# Designing a minibinder against a ToxN/AbiQ family toxin

An arginine, long and positively charged, stands out on a target loop just after a run of small serine and alanine residues. A second loop and a stretch of helix complete the site. The target is a ToxN/AbiQ family toxin from a type III toxin-antitoxin system of Eubacteriales, and the binder is a helical protein of 80 residues. All structures here are computer models, and every outcome is a prediction drawn from them rather than a measurement.

Target sequence: MSITCCYIKEQYFKEHSSFVKMLDPGNTAKQSHRSYLCLKITNDGNDYYLPLRNNLGADVRPYGRIGHSVPSASRSDAGLDYRYALIVNDSKYIEIPTTQKIPNKQWNKITADYNNIISEFTVYLSGFKKALKKNRINREALYRESSLINFTSELTS

Starting binder: MTKKELFEKLRAIDTTQSLAIIFEEAYILAEQYMKENGIPKATTDKAKAVFKRYDDIIHDFPSPAEYLRSLIAALEKAFG

Predicted structure:
């Protein structure tokens, strides 16, 4: 099993500037320097990218439902934020670094928790799809700020 | 560790690493120095402010080496 963190190239964000509910909107340099956890889900044809944020904020608590705690010495509130997952099915937009770019403590946490992260995100994604089908995205605090709204065609096919 | 040893270790941080790792390693060293030497709150607050500022501007430098050099200079000022 290969666990991969990667970058999404600046070109992706420039070409998708119409996307809504994005982290750091209008700052493609910052967007392209963010680490993403690359993730596939069994019986799902999409490539998911979960952003690592320096500070998840109070809205993500309690962890496990819309985010996963991945702290470091300098960043006690850092973690993965499931709300801002991106689907990027064209690998031309993906940069996989040849060396580890995430602090060891955070990398060790991600690798130790990897199966839990997949399970948590799968539940979040399933809830998002259900809310989407029922036209309740804007009514649900868990989903109304999610970047997944940009990927309805990928999620409904 | 002594102040001299702190700055020797800071200057030795591998700048081929990502900015996230460079920041984290510098933070760990500074925190260890402050804890081991009982650095007064006024000085630890200055050092914390340096890290907060340098986190905010982490992408504003032409290279990781220039980022680290600037961070070290700011920490040198904070620790006197």
């Amino acid at each position: 099993m290969s666990i991969t963190c990667c970058y999404i190239k600046e070109q992706y964000f420039k070409e998708h500037s119409s996307f809504v509910k994005m982290l750091d909107p209008g700052n493609t340099a910052k967007q392209s320097h963010r680490s993403y956890l690359c993730l596939k889900i069994t019986n799902d044809g999409n490539d998911y990218y979960l952003p690592l944020r320096n500070n998840l904020g109070a809205d993500v608590r309690p962890y496990g439902r819309i985010g996963h705690s991945v702290p470091s010495a300098s960043r006690s509130d850092a973690g993965l934020d499931y709300r801002y997952a991106l689907i990027v099915n064209d690998s031309k937009y993906i940069e996989i670094p040849t060396t580890q770019k995430i602090p060891n403590k955070q990398w060790n946490k991600i690798t130790a928790d990897y199966n839990n992260i997949i399970s948590e995100f799968t539940v979040y994604l399933s809830g998002f799809k259900k809310a989407l089908k029922k036209n309740r995205i804007n009514r649900e605090a868990l989903y109304r700020e999610s970047s997944l709204i940009n990927f309805t065609s990928e999620l409904t096919s | 560790m002594t102040k001299k040893e702190l700055f020797e270790k800071l200057r030795a941080i591998d700048t081929t690493q990502s900015l996230a790792i460079i920041f984290e390693e510098a933070y760990i060293l500074a925190e260890q120095y402050m804890k081991e030497n009982g650095i007064p709150k006024a000085t630890t607050d200055k050092a914390k402010a340096v890290f907060k500022r340098y986190d905010d501007i982490i992408h504003d430098f032409p290279s990781p080496a220039e980022y680290l050099r600037s961070l070290i200079a700011a920490l040198e000022k904070a620790f006197g």

The arginine is target R75. At the start, binder helix 2 lies against the target's S72–R75 and K101–P103 loops, while helix 3 reaches R75 and the target's helical H33. Each round mutates the template, meaning the best binder so far, and is judged against it.

## Round 1

Problem: Binder S18 hydrogen-bonds to the backbone of target K101, and A20 grazes target K101 and P103. Binder E24 hydrogen-bonds to the target's S72–S74 stretch, and Y27 rests on target A73 and S74. What do S18N, A20I, E24L and Y27R do together?

Solution: The variant underperforms badly in silico, and the template stays. No reliable bound arrangement emerges. Leucine cannot make the side-chain hydrogen bonds of E24, a plausible cause, although any of the mutations could contribute.

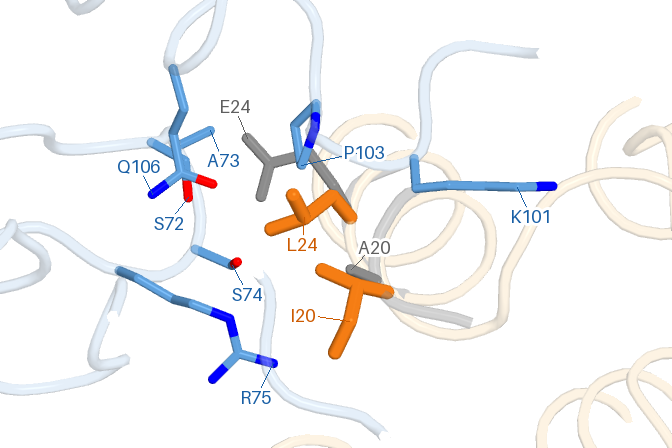
E24L and A20I, laid onto the template's pose near target S72–R75, K101 and P103, with old side chains in gray, new ones in orange and target residues in blue. These views use one predicted model apiece and draw its polar contacts as dashes; a bond that most other predictions lack is treated as absent in the text.

## Round 2

Problem: Binder I21 sits against target K101, I102 and P103, and F23 against target S74 and R75. Binder E24 and Y27 both meet target A73 and S74. How does the all-hydrophobic set I21M, F23M, E24F and Y27V fare?

Solution: Predicted affinity falls sharply, so the template is kept. The model cannot place this binder with confidence. The target loop offers hydroxyls and backbone groups that probably need polar partners, but no single mutation can be blamed.

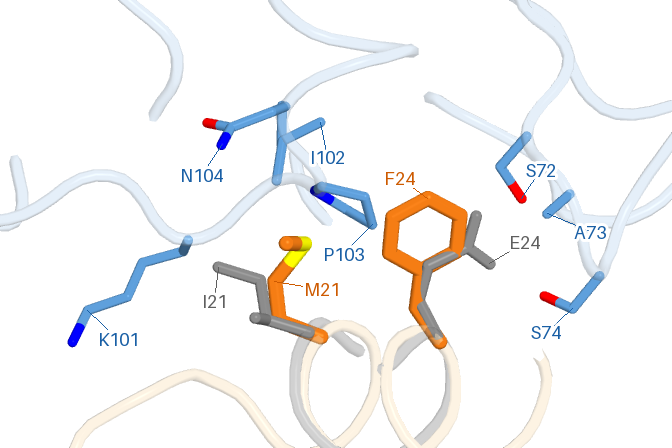
E24F and I21M, overlaid on the template's pose beside target S72–S74 and K101–N104.

## Round 3

Problem: Binder H59, on helix 3, leans on target H33. What happens with the larger ring of H59Y?

Solution: Predicted affinity is essentially unchanged, and the mutation is not adopted. Y59 keeps the contact with target H33 and also reaches target K30. The added contact evidently brings little on this template.

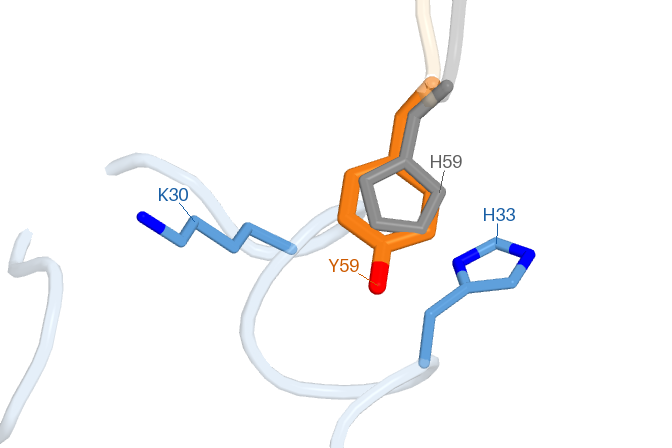
H59Y with target K30 and H33.

## Round 4

Problem: The ring of binder Y27 covers target A73 and S74. What does Y27I do on its own?

Solution: Predicted affinity is far lower, and the template stands. No dependable pose is found. A flat ring can lie across small residues and their backbone, and the shorter, branched isoleucine probably cannot cover the same surface.

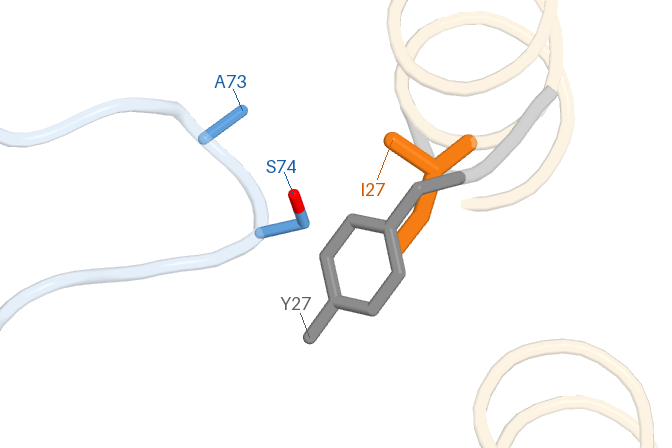
Y27I with target A73 and S74.

## Round 5

Problem: Binder F23, on helix 2, touches target S74 and R75. What follows from F23L?

Solution: This variant outperforms the template in silico and replaces it. L23 touches only target S74. Binder D55, already salt-bridged to target R75, now packs against it too, while binder H59 loses its packing on target H33. The smaller leucine may leave the arginine room to settle against D55.

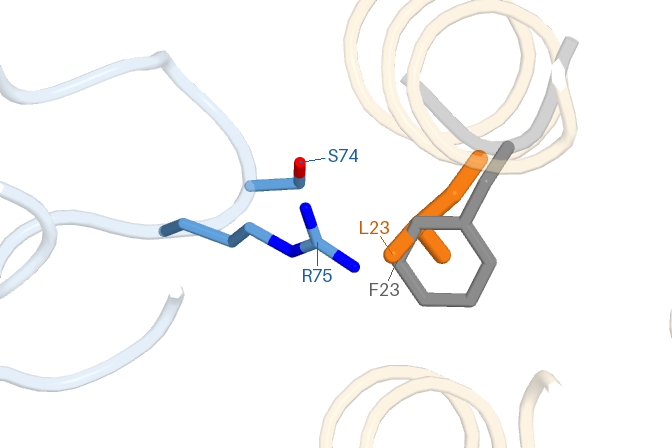
F23L with target S74 and R75.

## Round 6

Problem: Binder S18, in the loop before helix 2, packs on target K101 and hydrogen-bonds to its backbone. How does S18E, which puts an acid beside this lysine, compare?

Solution: The mutation is predicted to destabilize the complex severely and is dropped. E18 does form a salt bridge with target K101, but the backbone hydrogen bond disappears. A short serine bonded to the main chain probably fixes the geometry better than a pairing of two long, flexible side chains.

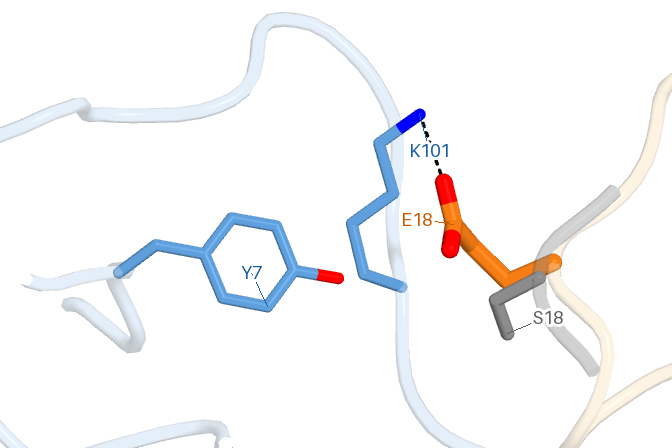
S18E with target Y7 and K101.

## Round 7

Problem: Binder S18 and I21 meet the target's K101 loop, Y27 covers target A73 and S74, and D55 bonds to target N54 and R75. What is the effect of S18F, I21Y, Y27V and D55W?

Solution: Predicted affinity plunges, leaving the template in place. The binder has no convincing pose. Large rings may crowd the interface while removing polar bonds, and Y27V resembles the mutation of round 4, but these effects cannot be separated.

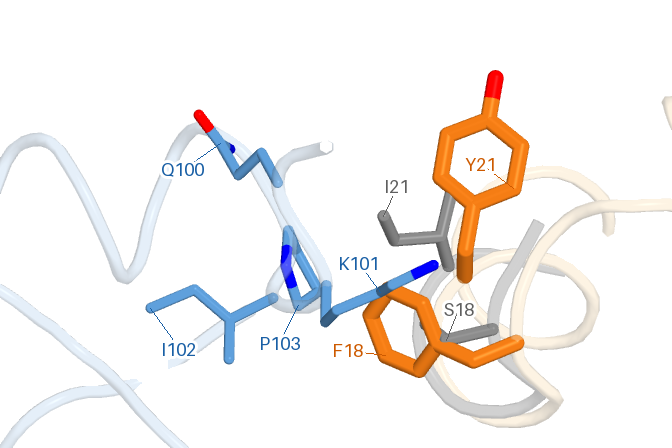
S18F and I21Y, superimposed on the template's pose near target Q100–P103.

## Round 8

Problem: Binder L23 rests against target S74. What does L23N, similar in size but polar, do there?

Solution: It underperforms in silico and is not carried forward. N23 hydrogen-bonds to target S74 and binder H59 regains target H33, but binder D55 no longer packs on target R75. The new bond may merely replace one to water, at the cost of useful nonpolar contact.

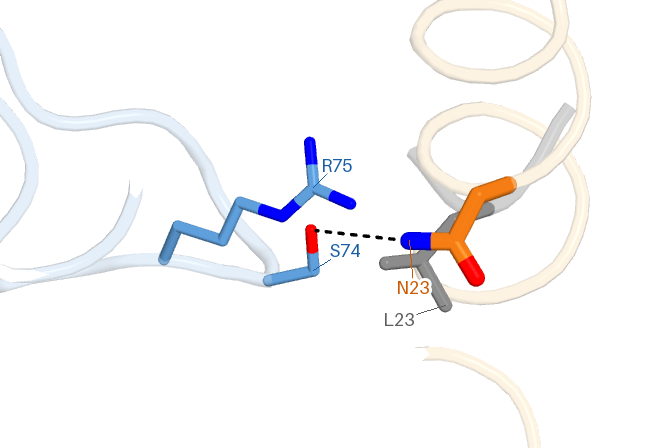
L23N with target S74 and R75.

## Round 9

Problem: Binder A20 only brushes target R75, K101 and P103, and H59 just reaches target K30. Binder P64 and G80 make no lasting target contact. What comes of A20D, H59Y, P64E and G80S?

Solution: Predicted affinity rises, and all four mutations enter the template. D20 packs on target R75 and forms a salt bridge with it, while Y59 lies against target K30 and H33. E64 and S80 stay off the interface, and binder L23 loosens from target S74. The new charge pair is an attractive explanation, since H59Y alone was neutral earlier, but this round does not isolate it.

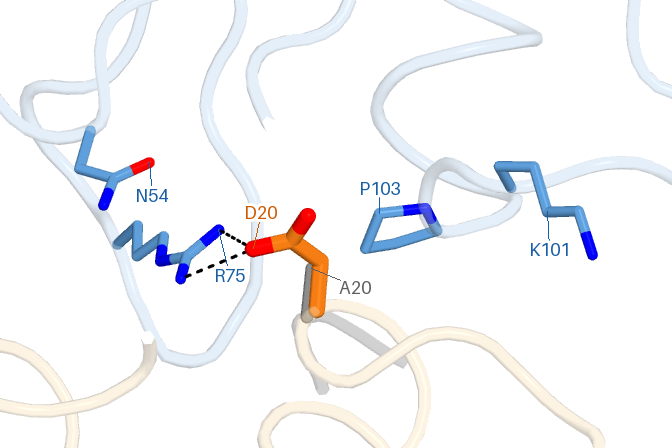
A20D with target N54, R75, K101 and P103.

## Round 10

Problem: Binder D20 pairs with target R75, and Y59 touches target K30 and H33. Binder T43 and A47, on helix 3, have no steady target partner. How do D20A, T43I, A47V and Y59H compare?

Solution: Predicted affinity is lower, so the round 9 template remains. A20 cannot form the salt bridge, and H59 touches only target K30, though binder L23 returns to target S74. This fits a useful role for D20, Y59 or both, but I43 and V47, still out of contact, could also matter.

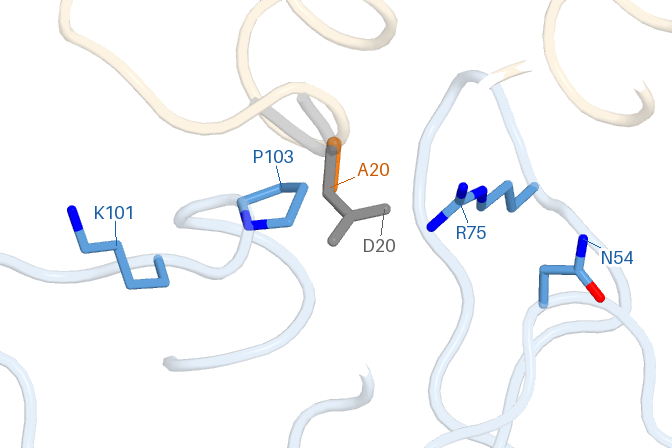
D20A with target N54, R75, K101 and P103.

## Round 11

Problem: Binder Y27 lies over target A73 and S74. What happens when Y27F removes its hydroxyl?

Solution: The variant performs about equally in silico, and the template keeps Y27. F27 covers the same target residues. Together with round 4, this suggests that the ring matters and the hydroxyl is dispensable.

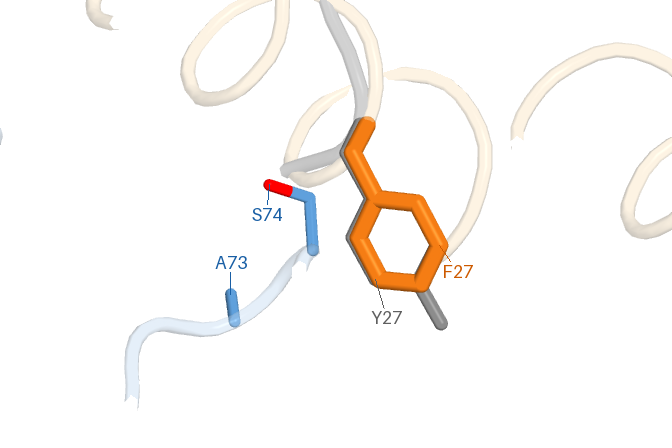
Y27F with target A73 and S74.

## Round 12

Problem: Binder D20 packs against target R75 and pairs with its charge. What does D20H do?

Solution: Predicted affinity falls steeply, and D20 stays. H20 still touches target R75 and hydrogen-bonds to it, but the salt bridge is gone. The lost negative charge is a likely cause, and the bulkier ring may also fit poorly.

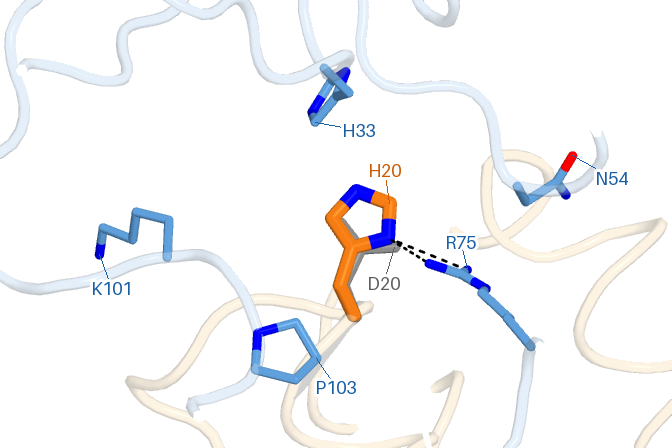
D20H with target H33, N54, R75, K101 and P103.

## Round 13

Problem: Binder D20 pairs with target R75, and I21 sits on target K101–P103. Binder L23 lightly touches target S74 and R75, as I28 does target A73. What results from D20N, I21P, L23K and I28P?

Solution: The set is predicted to destabilize the complex greatly and is discarded. No trustworthy pose remains. Prolines may distort helix 2, and the other mutations remove a negative charge and add a positive one near target R75. Their separate shares are unknown.

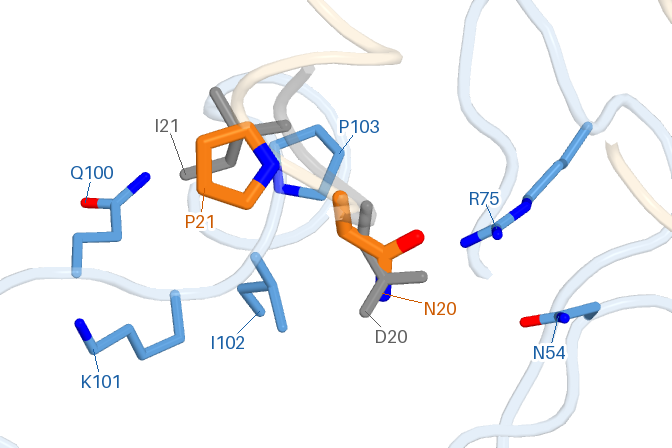
D20N and I21P, placed on the template's pose near target N54, R75 and Q100–P103.

## Round 14

Problem: Binder D55 hydrogen-bonds to target N54 and salt-bridges to target R75. How does the charge reversal D55R fare?

Solution: It underperforms by a wide margin in silico, and the template is unchanged. R55 packs on target N54 and R75 and hydrogen-bonds to the backbone of target S74. Repulsion between the two arginines probably outweighs those contacts.

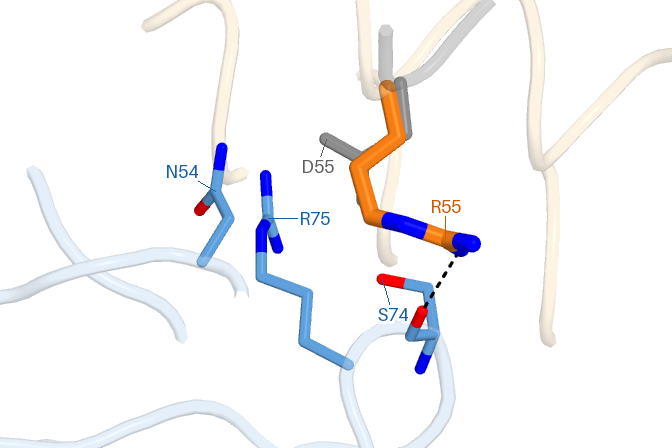
D55R with target N54, S74 and R75.

## Round 15

Problem: Binder D55 still bonds to target N54 and R75. What about the small, neutral side chain of D55T?

Solution: Predicted affinity holds roughly level, and the template retains D55. T55 packs on target N54 and R75 without the polar bonds. Target R75 gains a salt bridge with binder E24, a hydrogen bond to the backbone of binder D20 and contact with binder L23. These probably compensate, so position 55 need not be acidic here.

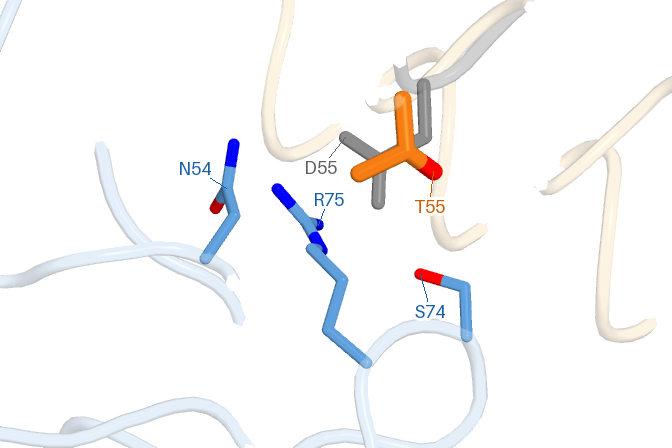
D55T with target N54, S74 and R75.

## Round 16

Problem: Binder Y67, on helix 4, has no persistent contact with the target. What does Y67F do?

Solution: Predicted affinity is higher, and the variant becomes the template. F67 also stays clear of the target. Binder L23 regains its packing on target S74, and binder D55 loses its hydrogen bond to target N54. These contacts do not explain the gain, which might come from altered packing within the binder.

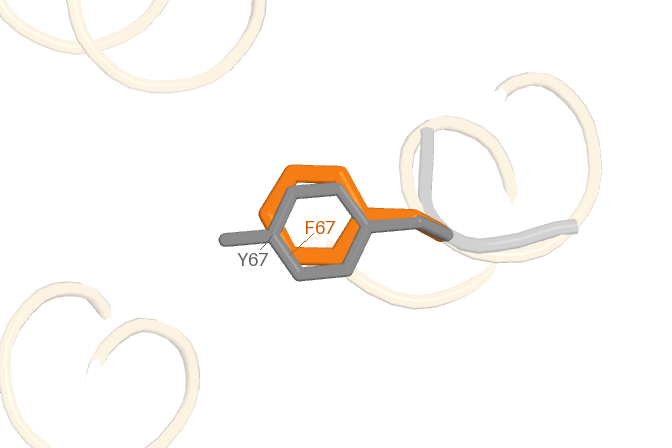
Y67F, with no target residue close enough to be drawn.

## Round 17

Problem: Binder L19 skims target H33, L23 touches target S74, E24 bonds to target S72–S74, and D55 pairs with target R75. What do L19N, L23Y, E24D and D55T do together?

Solution: Predicted affinity is much lower, so the template stays. N19 makes no steady contact, Y23 packs on target S74 and R75, and T55 touches only target N54. D24 keeps its hydrogen bonds to the target serines' side chains and gains a salt bridge to target R75, which also bonds to the backbone of binder D20. However, D24 loses the bond to the target S74 backbone and the packing on target S72. The shorter acid or the return of a ring at 23 may be responsible, but neither is isolated.

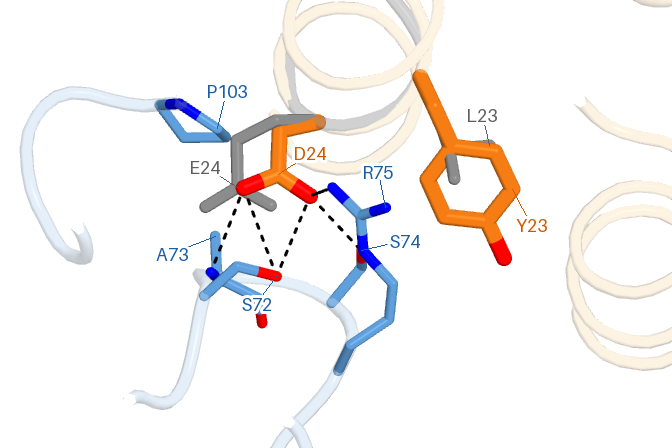
E24D and L23Y with target S72–R75 and P103.

## The final design

The best design is the round 16 template, carrying A20D, F23L, H59Y, P64E, Y67F and G80S. It far outperforms the starting binder in silico, and its interface is modelled with confidence.

Final binder: MTKKELFEKLRAIDTTQSLDIILEEAYILAEQYMKENGIPKATTDKAKAVFKRYDDIIYDFPSEAEFLRSLIAALEKAFS

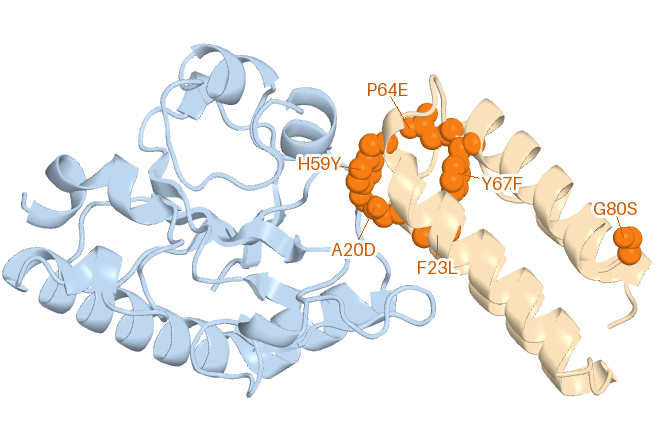
The whole final complex, with the target in pale blue, the binder in pale orange and side chains that differ from the start as orange spheres.

## What this target wants

The predictions favor a binder whose helix 2 spans both target loops. At the target's S72–S74 stretch, they favor glutamate at binder position 24 for hydrogen bonding, an aromatic ring at 27 and leucine at 23, with binder I28 resting on target A73. At the target's K101–P103 loop, they favor a small serine at binder position 18 bonded to the backbone, with isoleucine at 21 for packing. The evidence for binder E24, I21 and I28 is less direct, since they change only alongside other positions.

Around target R75, the models prefer aspartate at binder position 20 and accept aspartate or threonine at 55. Binder Y59 covers target K30 and H33, though its own benefit is unproven, and phenylalanine is favored at binder position 67, away from the interface.

The predictions argue against arginine at binder position 55, histidine at 20, asparagine at 23 and a branched aliphatic residue at 27, and probably against prolines within helix 2. They also warn against trading the backbone hydrogen bond of binder S18 for a salt bridge: a new contact is only worth having if it outweighs the one it replaces.